# Editing a nanobody against a Pseudomonas virulence factor

The target was a quorum-sensing-regulated virulence factor from Pseudomonas, and the binder was a 114-residue nanobody. All structures and binding effects here were computed and would need checking by experiment.

Target sequence: MLRLTVPSIALLLALPFSVQAASLKDFELNKMLKDVAQKSNETLPREINEHILEVAYTVEDNQLIDHLSVQSDYAQSMRDNPKVVYLQMGASVCRNVNYRKLMAQGAIMRYEFTENKSNRPVASVRFVESDCPKEPPAKKK

Starting nanobody: QVQLVESGGGLVQAGGSLRLSCAASGSIKGSDRMGWYRQAPGKQRELVAAIYIKGSLIYADSVKGRFTLSRDNAKNTVYLQMNSLKPEDTAVYYCNVKRGKNYWGQGTQVTVSS

Modelled complex:
């Protein structure tokens, strides 16, 4: 069965704790995303699990794009269940503090899944801050 | 241990073409990643184009449609064909191969004048 979670990014090094709902200018956001991609790419590719290889990050405007490669049998399960893919990825993205901080600054988190060897498309999902519940609770509970 | 030697850099007018080559001292077959990065003055090194062990071929958005990555495993060589060059493409271009460990070339300067 599908069990999708978002990979780690090298964001822990860069974002301020108290990011407000304000957006960065498009130019400054693009530069920040390129920095995140560059740092994350230093350790790629890597296996996320036995089904999925995280390949590379790229940036297109305000989109941070994580490229992932999947085994053929897992790829078919994802193709057959696009709503499950969207919901599982979305839940994982929305619970990740670092992705939430990026989206709060106006970023789009985009995930591109392709099949091993063939590069055939498997899934493409994207998330913005408004796709998530109100910001997760801070460490005050 | 892999040694990488880049060639093909130089000065070219905007709209021109260059072909970068990267010869490896050992087999590049089965590498985790092979391709090209670039670094412009005052900027971080960024991915330009790479091919990965599972066959993924990734280009930076800024070069899609203009640059073509290829490899020749028999010659242990990776190529970057750069067409429709722009001043924004000016940078030092580095060959990269990851085979467990990261290997980097010394870099080759590409300068695109208007």
């Amino acid at each position: 069965m599908l069990r999708l979670t978002v990979p780690s990014i090298a964001l822990l090094l860069a974002l301020p704790f108290s990011v407000q709902a304000a957006s960065l200018k498009d130019f400054e956001l693009n530069k920040m995303l390129k920095d995140v991609a560059q740092k994350s790419n230093e350790t790629l590719p890597r296996e996320i699990n036995e089904h999925i290889l995280e390949v590379a990050y790229t940036v297109e405007d305000n989109q941070l794009i994580d490229h992932l490669s999947v085994q053929s049998d897992y790829a078919q399960s994802m193709r057959d269940n696009p709503k499950v893919v969207y919901l599982q990825m979305g839940a994982s993205v929305c619970r990740n503090v670092n992705y939430r901080k990026l989206m709060a600054q106006g970023a789009i988190m985009r995930y591109e899944f392709t099949e091993n060897k063939s590069n055939r498309p498997v899934a493409s999902v994207r998330f913005v801050e408004s796709d998530c519940p109100k910001e997760p609770p801070a460490k005050k509970k | 241990q892999v040694q990488l030697v880049e060639s093909g850099g130089g000065l070219v007018q905007a709209g021109g073409s260059l072909r970068l080559s990267c010869a490896a001292s050992g087999s590049i077959k089965g590498s985790d990643r092979m391709g090209w990065y670039r670094q412009a003055p005052g900027k971080q090194r960024e991915l330009v184009a790479a091919i990965y062990i599972k066959g993924s071929l990734i280009y930076a958005d800024s070069v899609k449609g203009r640059f073509t990555l290829s490899r020749d495993n028999a010659k242990n060589t990776v190529y970057l064909q750069m067409n429709s060059l722009k001043p924004e493409d000016t940078a030092v271009y580095y060959c990269n191969v990851k085979r467990g460990k990261n290997y980097w070339g010394q870099g080759t300067q590409v300068t695109v004048s208007s």

Residues are numbered sequentially along each chain, not by an antibody scheme.

The starting design lay across a target surface of strands, loops and helix. In its CDR1 loop, Asp32 rested on target Pro45, and Arg33 hydrogen-bonded to the backbone of target Asn41 and Leu44. CDR2 covered target Leu53, Val55, Ala56 and His67 and reached the loop holding Lys117 and Asn119. In the framework, Gln44 hydrogen-bonded to target Asp35, while Asp61 sat against the like-charged target Glu60. Each step edited the working design, the best nanobody up to that point.

1. Glycine 55 in CDR2, whose backbone hydrogen-bonded to target Asn119, was changed to aspartate. The variant's predicted affinity for the target decreased sharply, and the edit was dropped. No reliable pose emerged. With these neighbours, the loop may have needed glycine's flexibility or lacked room for a side chain.

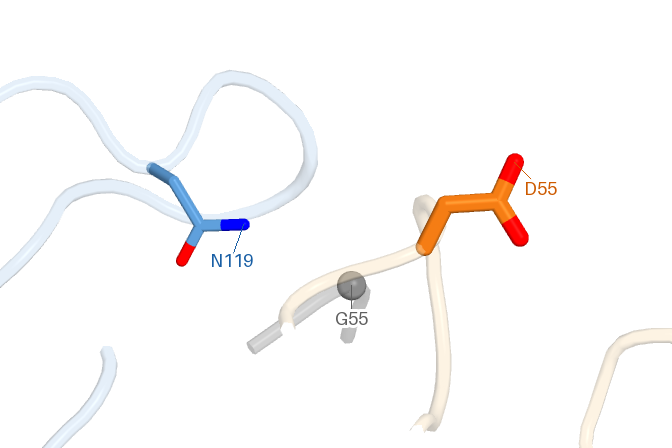
Glycine 55 to aspartate near target Asn119, with the old residue gray, the new side chain orange and target residues blue. These views use one predicted model apiece and draw its polar contacts as dashes; the text counts only contacts that most of the models share.

2. The next edit was lysine 54 to glutamate, also in CDR2. The lysine lay against target Leu53 and shared a backbone hydrogen bond with target Lys117. The variant was predicted to bind far less strongly than the working design and was discarded. It could not be placed with confidence, leaving unclear whether glutamate's charge or shape was responsible.

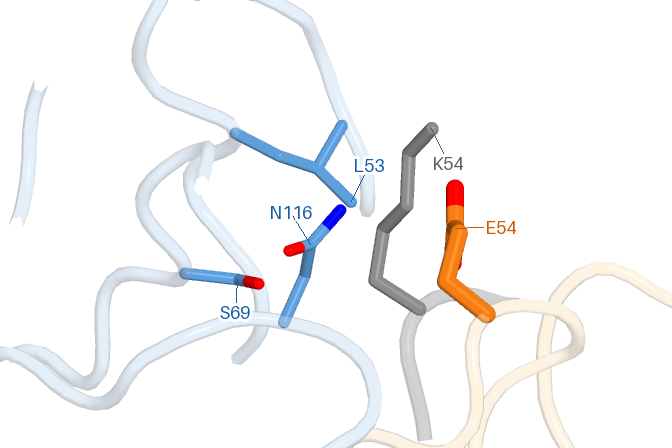
Lysine 54 to glutamate, with target Leu53, Ser69 and Asn116.

3. This step combined aspartate 32 to asparagine, tyrosine 52 to phenylalanine, glycine 55 to serine and leucine 57 to threonine. Asp32 touched target Pro45, and Tyr52 covered target Pro45, Val55 and Ala56. Gly55 bonded to target Asn119, which Leu57 only grazed. Modelling suggested that the binder lost affinity, so none was kept. The pose was uncertain, and no single edit could be blamed.

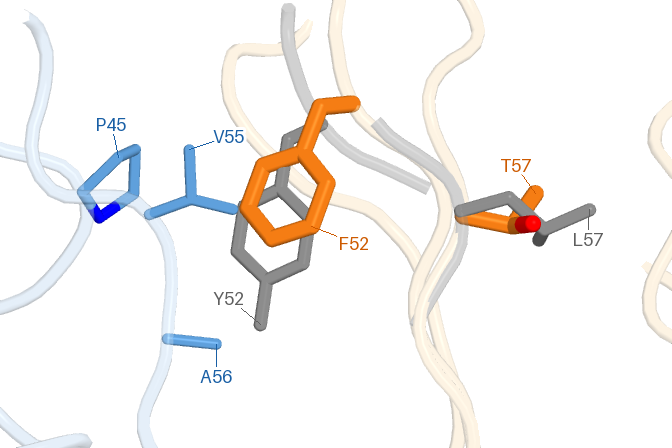
Tyrosine 52 to phenylalanine and leucine 57 to threonine, with target Pro45, Val55 and Ala56.

4. Methionine 34, a CDR1 residue with no lasting target contact, was changed to valine. Per the model, this probably enhanced recognition of the target, and the edit joined the working design. Valine made no lasting contact either, so the interface offered no explanation. A compact, branched side chain may have steadied the loop bearing the nanobody's Asp32 and Arg33.

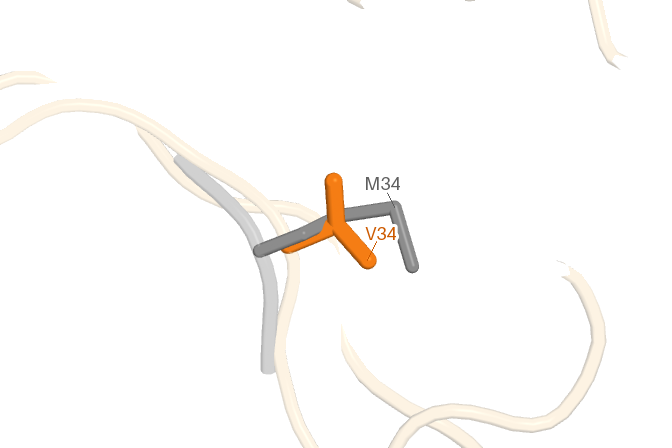
Methionine 34 to valine, with no target residue close enough to draw.

5. Lysine 54 was changed to aspartate. In the working design, the lysine touched target Leu53 and Asn116 and kept its backbone bond to Lys117. The variant was predicted to bind more avidly and became the working design. Aspartate preserved both packing contacts and traded the backbone bond for a hydrogen bond to target Ser69. The nanobody's Ser56 also bonded to Ser69, and its Arg33 and Tyr52 bonded to the backbone of target Asn41 and Val55, respectively, though some packing on target Val55 and Ala56 disappeared. Since glutamate had fared badly, a short reach probably mattered more than charge alone, although that earlier variant also lacked the nanobody's Val34.

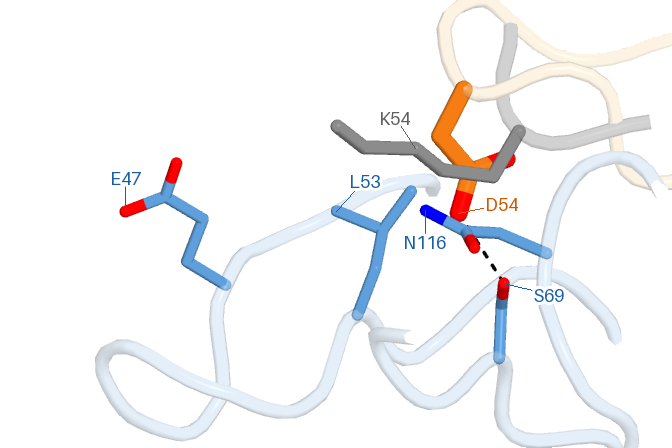
Lysine 54 to aspartate, with target Glu47, Leu53, Ser69 and Asn116.

6. Serine 56 in CDR2, now hydrogen-bonded to target Ser69, was changed to asparagine. The computed binding call was a large loss, and serine stayed. The model found no convincing pose. The larger amide may not have fitted the loop as it was then arranged.

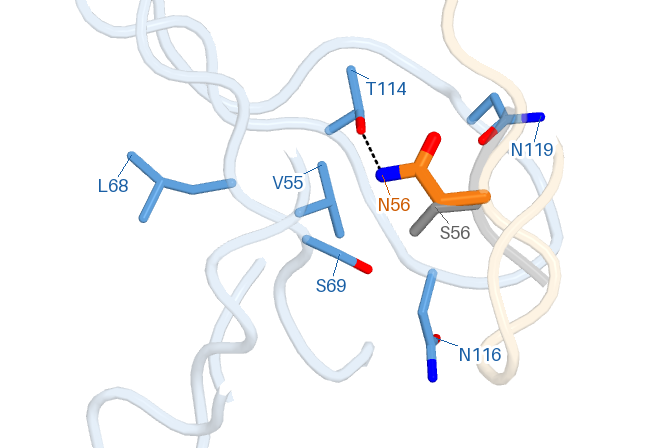
Serine 56 to asparagine, with target residues including Ser69, Thr114 and Asn116.

7. Four edits came together: glycine 30 to asparagine, tyrosine 52 to threonine, glycine 55 to aspartate and serine 56 to asparagine. Gly30 in CDR1 had no stable contact, while Tyr52 lay on target Pro45 and Val55 and bonded to the latter's backbone. Gly55 bonded to target Asn119, and Ser56 to target Ser69. Predicted affinity increased, and all four were carried forward.

   Asn30 stayed clear of the target, Thr52 touched target Val55, and Asp55 kept the backbone bond to target Asn119. Asn56 lay against target Ser69 and bonded to it and Thr114. The nanobody's Arg33 took over tyrosine's contacts with target Pro45 and the Val55 backbone, and its Leu57 settled on target Asn119, while its Asp54 lost the contacts described in step 5. Removing the bulky ring may have let the loop reseat and accommodate two edits that had each lowered predicted binding alone, but no edit could be credited separately.

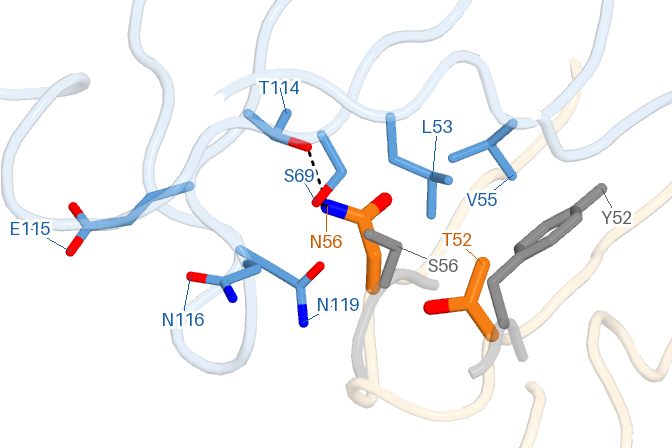
Serine 56 to asparagine and tyrosine 52 to threonine, with target residues including Val55, Ser69 and Thr114.

8. Isoleucine 58 in CDR2, which rested on target Val55 and His67, was changed to valine. The variant was expected to bind more strongly than the working design and replaced it. Valine kept both contacts and added target Ala56, while Lys98 in CDR3 came to rest on target Leu44. Being one carbon smaller but still hydrophobic, valine probably sat more snugly on these strands.

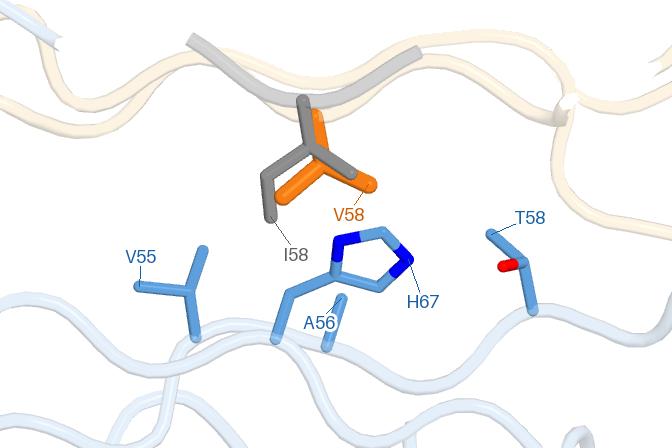
Isoleucine 58 to valine, with target Val55, Ala56, Thr58 and His67.

9. Arginine 99 in CDR3, which had no persistent target contact, was changed to leucine. Modelling suggested that the binder retained about the same affinity, and the working design stood. Leucine also stayed off the target. A new hydrogen bond from the nanobody's Asn102 to the backbone of target Glu42 brought no evident benefit.

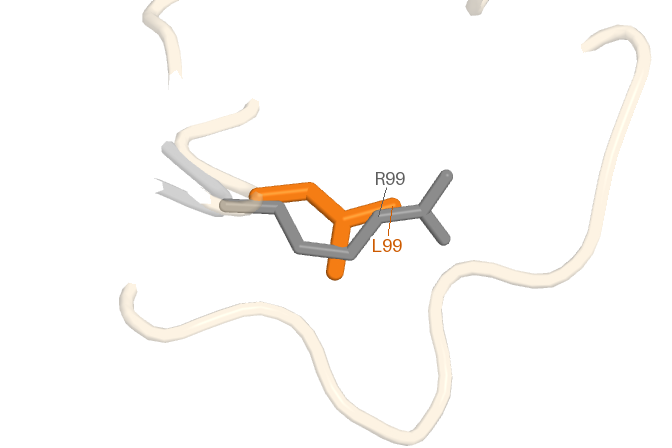
Arginine 99 to leucine, with no target residue close enough to draw.

10. Lysine 29 in CDR1, likewise without a stable contact, was changed to alanine. Per the model, this probably left recognition intact, and the edit was not adopted. Alanine made no lasting contact, and the nanobody's Asn102 again bonded to target Glu42. A positive charge here seemed dispensable.

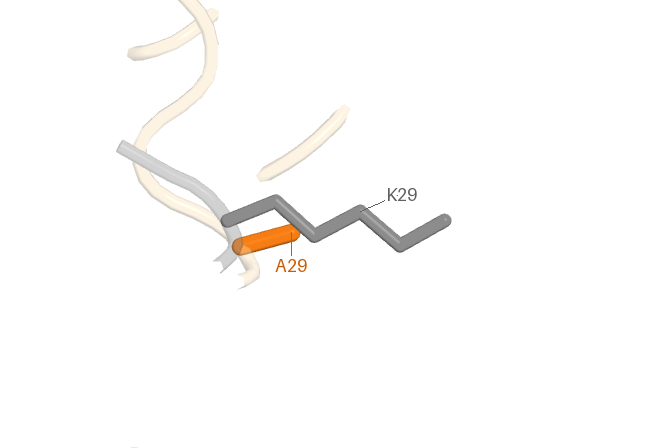
Lysine 29 to alanine, with no target residue close enough to draw.

11. Valine 58, seated on target Val55, Ala56 and His67, was changed to serine. The variant was predicted to bind much less avidly and was rejected. Of those partners, serine kept only His67. Elsewhere, the nanobody's Arg33 and Asn56 lost their bonds to the backbone of target Leu44 and Lys117, and its Gln44 left target Lys34. New contacts from its Ala60 to target Thr58 and its Lys98 to the target Leu44 backbone did not compensate. A small polar group probably left the hydrophobic patch poorly covered.

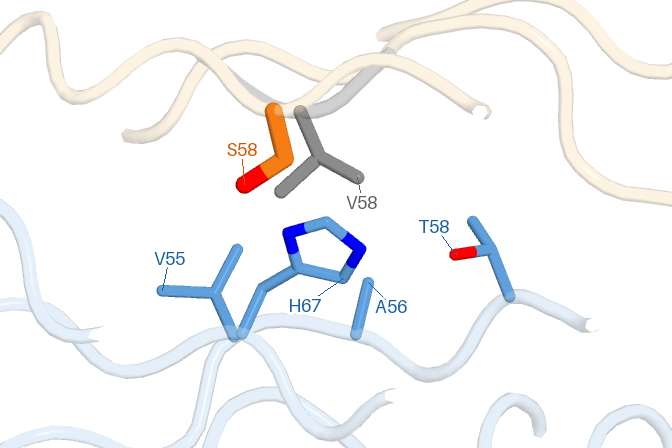
Valine 58 to serine, with target Val55, Ala56, Thr58 and His67.

12. This step combined asparagine 56 to lysine, leucine 57 to arginine, valine 58 to serine and lysine 98 to arginine. Asn56 bonded to target Ser69, Asn116 and the Lys117 backbone, and Leu57 lay on target Asn119 and bonded to it through its backbone. Val58 covered target Val55, Ala56 and His67, and Lys98 touched target Thr43 and Leu44. The computed binding call was a large loss, and the set was dropped. No dependable pose remained. Serine 58 had been damaging alone and might have sufficed to cause this.

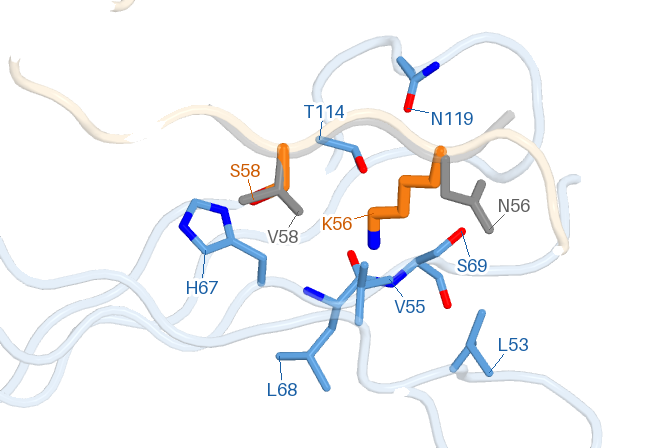
Asparagine 56 to lysine and valine 58 to serine, with target residues including Val55, His67 and Ser69.

13. The next edits were aspartate 32 to glutamate, threonine 52 to methionine, aspartate 55 to methionine and lysine 98 to leucine. The old residues touched, respectively, target Pro45, Val55, Asn119, and Thr43 with Leu44. Predicted affinity decreased steeply, and none was retained. The variant had no trustworthy pose. Longer side chains at the first three positions may have crowded the interface, but their effects could not be separated.

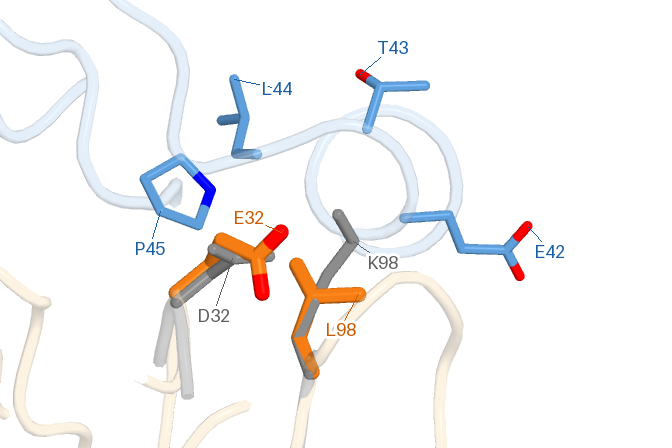
Lysine 98 to leucine and aspartate 32 to glutamate, with target Glu42, Thr43, Leu44 and Pro45.

14. Aspartate 54, by now only brushing target Asn116 and Lys117, was changed to phenylalanine. The variant was expected to bind far less strongly, so aspartate stayed. Its placement was uncertain. A bulky ring may have suited this polar edge poorly or distorted CDR2; light contact had not made the position free to vary.

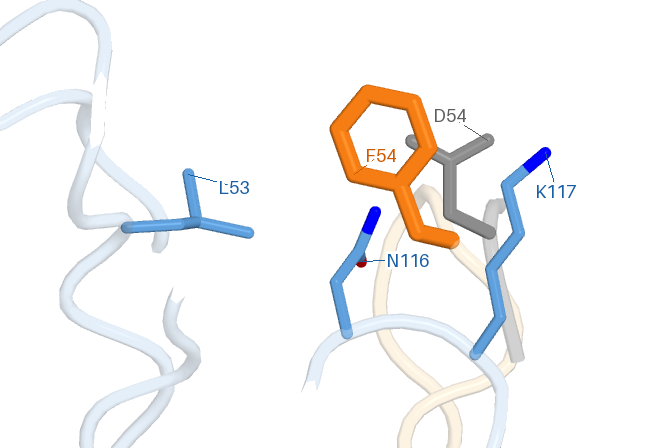
Aspartate 54 to phenylalanine, with target Leu53, Asn116 and Lys117.

15. Asparagine 56 was changed to lysine on its own. The asparagine lay against target Ser69 and bonded to it, Asn116 and the Lys117 backbone. Modelling suggested that the binder lost a great deal of affinity, and the edit was discarded. Lysine still touched Ser69 but bonded to target Thr114 and Asn119 instead. Its long, charged chain probably could not replace a compact amide that both donates and accepts hydrogen bonds.

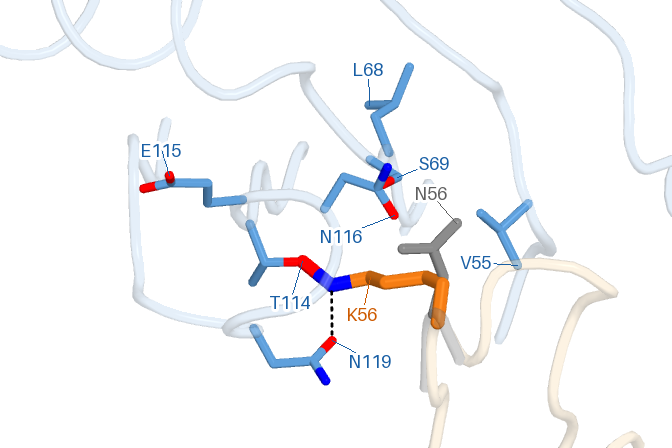
Asparagine 56 to lysine, with target residues including Ser69, Thr114, Asn116 and Asn119.

16. Valine 58, in contact with target Val55, Ala56 and His67, was changed to phenylalanine. Per the model, this probably impaired recognition severely, and valine was kept. No credible pose was found. Alongside the isoleucine and serine results, this suggested a site that favoured hydrophobic side chains but had little spare room.

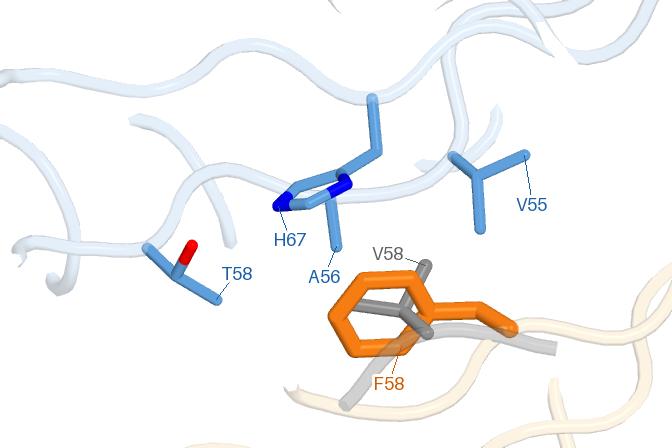
Valine 58 to phenylalanine, with target Val55, Ala56, Thr58 and His67.

17. Leucine 57 in CDR2 was changed to proline. The leucine both rested on target Asn119 and bonded to it through its backbone. The variant was predicted to bind less avidly and was set aside. Proline kept the packing but lost the bond, and the nanobody's Asn102 gained one to the target Glu42 backbone. Proline has no backbone NH and restricts loop shape, either of which could explain the loss.

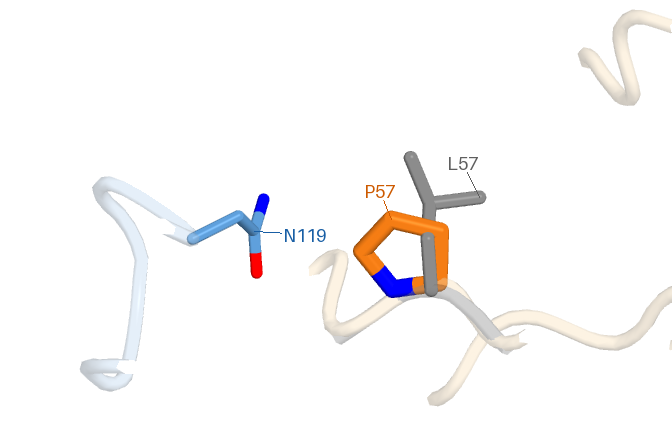
Leucine 57 to proline, with target Asn119.

18. Lysine 98 in CDR3, lying along target Thr43 and Leu44, was changed to tryptophan. The computed binding call was a large loss, and lysine remained. The model could not settle on a pose. A broad, rigid ring probably could not fit where the slender lysine had.

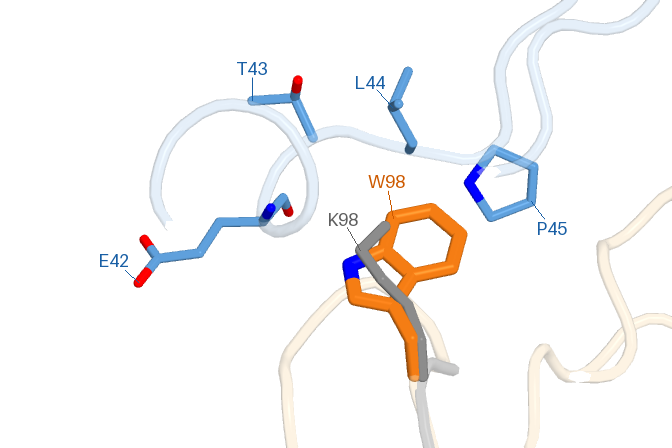
Lysine 98 to tryptophan, with target Glu42, Thr43, Leu44 and Pro45.

The best design overall came from step 8, with a confidently modelled interface and far better predicted binding than the start. It carried Asn30, Val34, Thr52, Asp54, Asp55, Asn56 and Val58.

Final nanobody: QVQLVESGGGLVQAGGSLRLSCAASGSIKNSDRVGWYRQAPGKQRELVAAITIDDNLVYADSVKGRFTLSRDNAKNTVYLQMNSLKPEDTAVYYCNVKRGKNYWGQGTQVTVSS

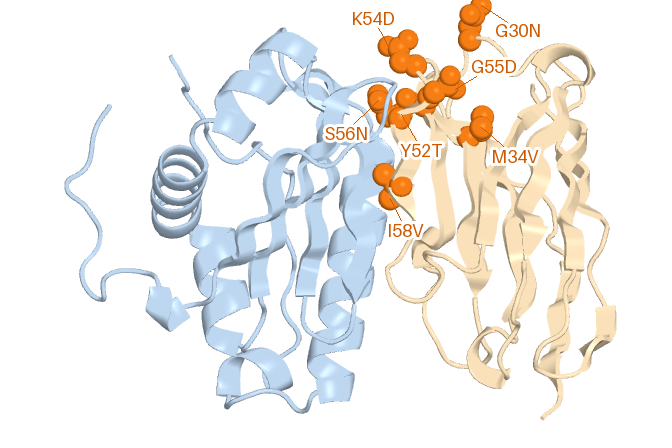
The final complex, with the target pale blue, the nanobody pale orange and side chains that differ from the start as orange spheres.

The predictions favoured a compact CDR2 matched to two kinds of surface. The patch of target Val55, Ala56 and His67 suited a small hydrophobic residue at binder position 58, best valine, with Thr52 also touching target Val55. The polar region of target Ser69, Asn116, Lys117 and Asn119 suited hydrogen bonds from binder Asn56 and the backbone of positions 55 and 57. Asp55 and Asn56 were favoured only as part of the set that included Thr52 and Asn30. Aspartate was preferred at binder position 54 and valine at 34, despite little or no direct contact.

On the target's Asn41 to Pro45 stretch, the favoured design kept Asp32 for packing, Arg33 for bonding to the backbone and a slender Lys98. Its framework contributed too, with Gln44 against target Lys31 and Lys34, Leu47 on target Thr58, and salt bridges from Glu46 to target Lys34 and Asp61 to target Arg110, although these positions were never varied.

The predictions argued against large aromatic rings at binder positions 54, 58 and 98, glutamate at 54, lysine at 56, proline at 57 and serine at 58. Edits at 29 and 99, away from the target, made little predicted difference.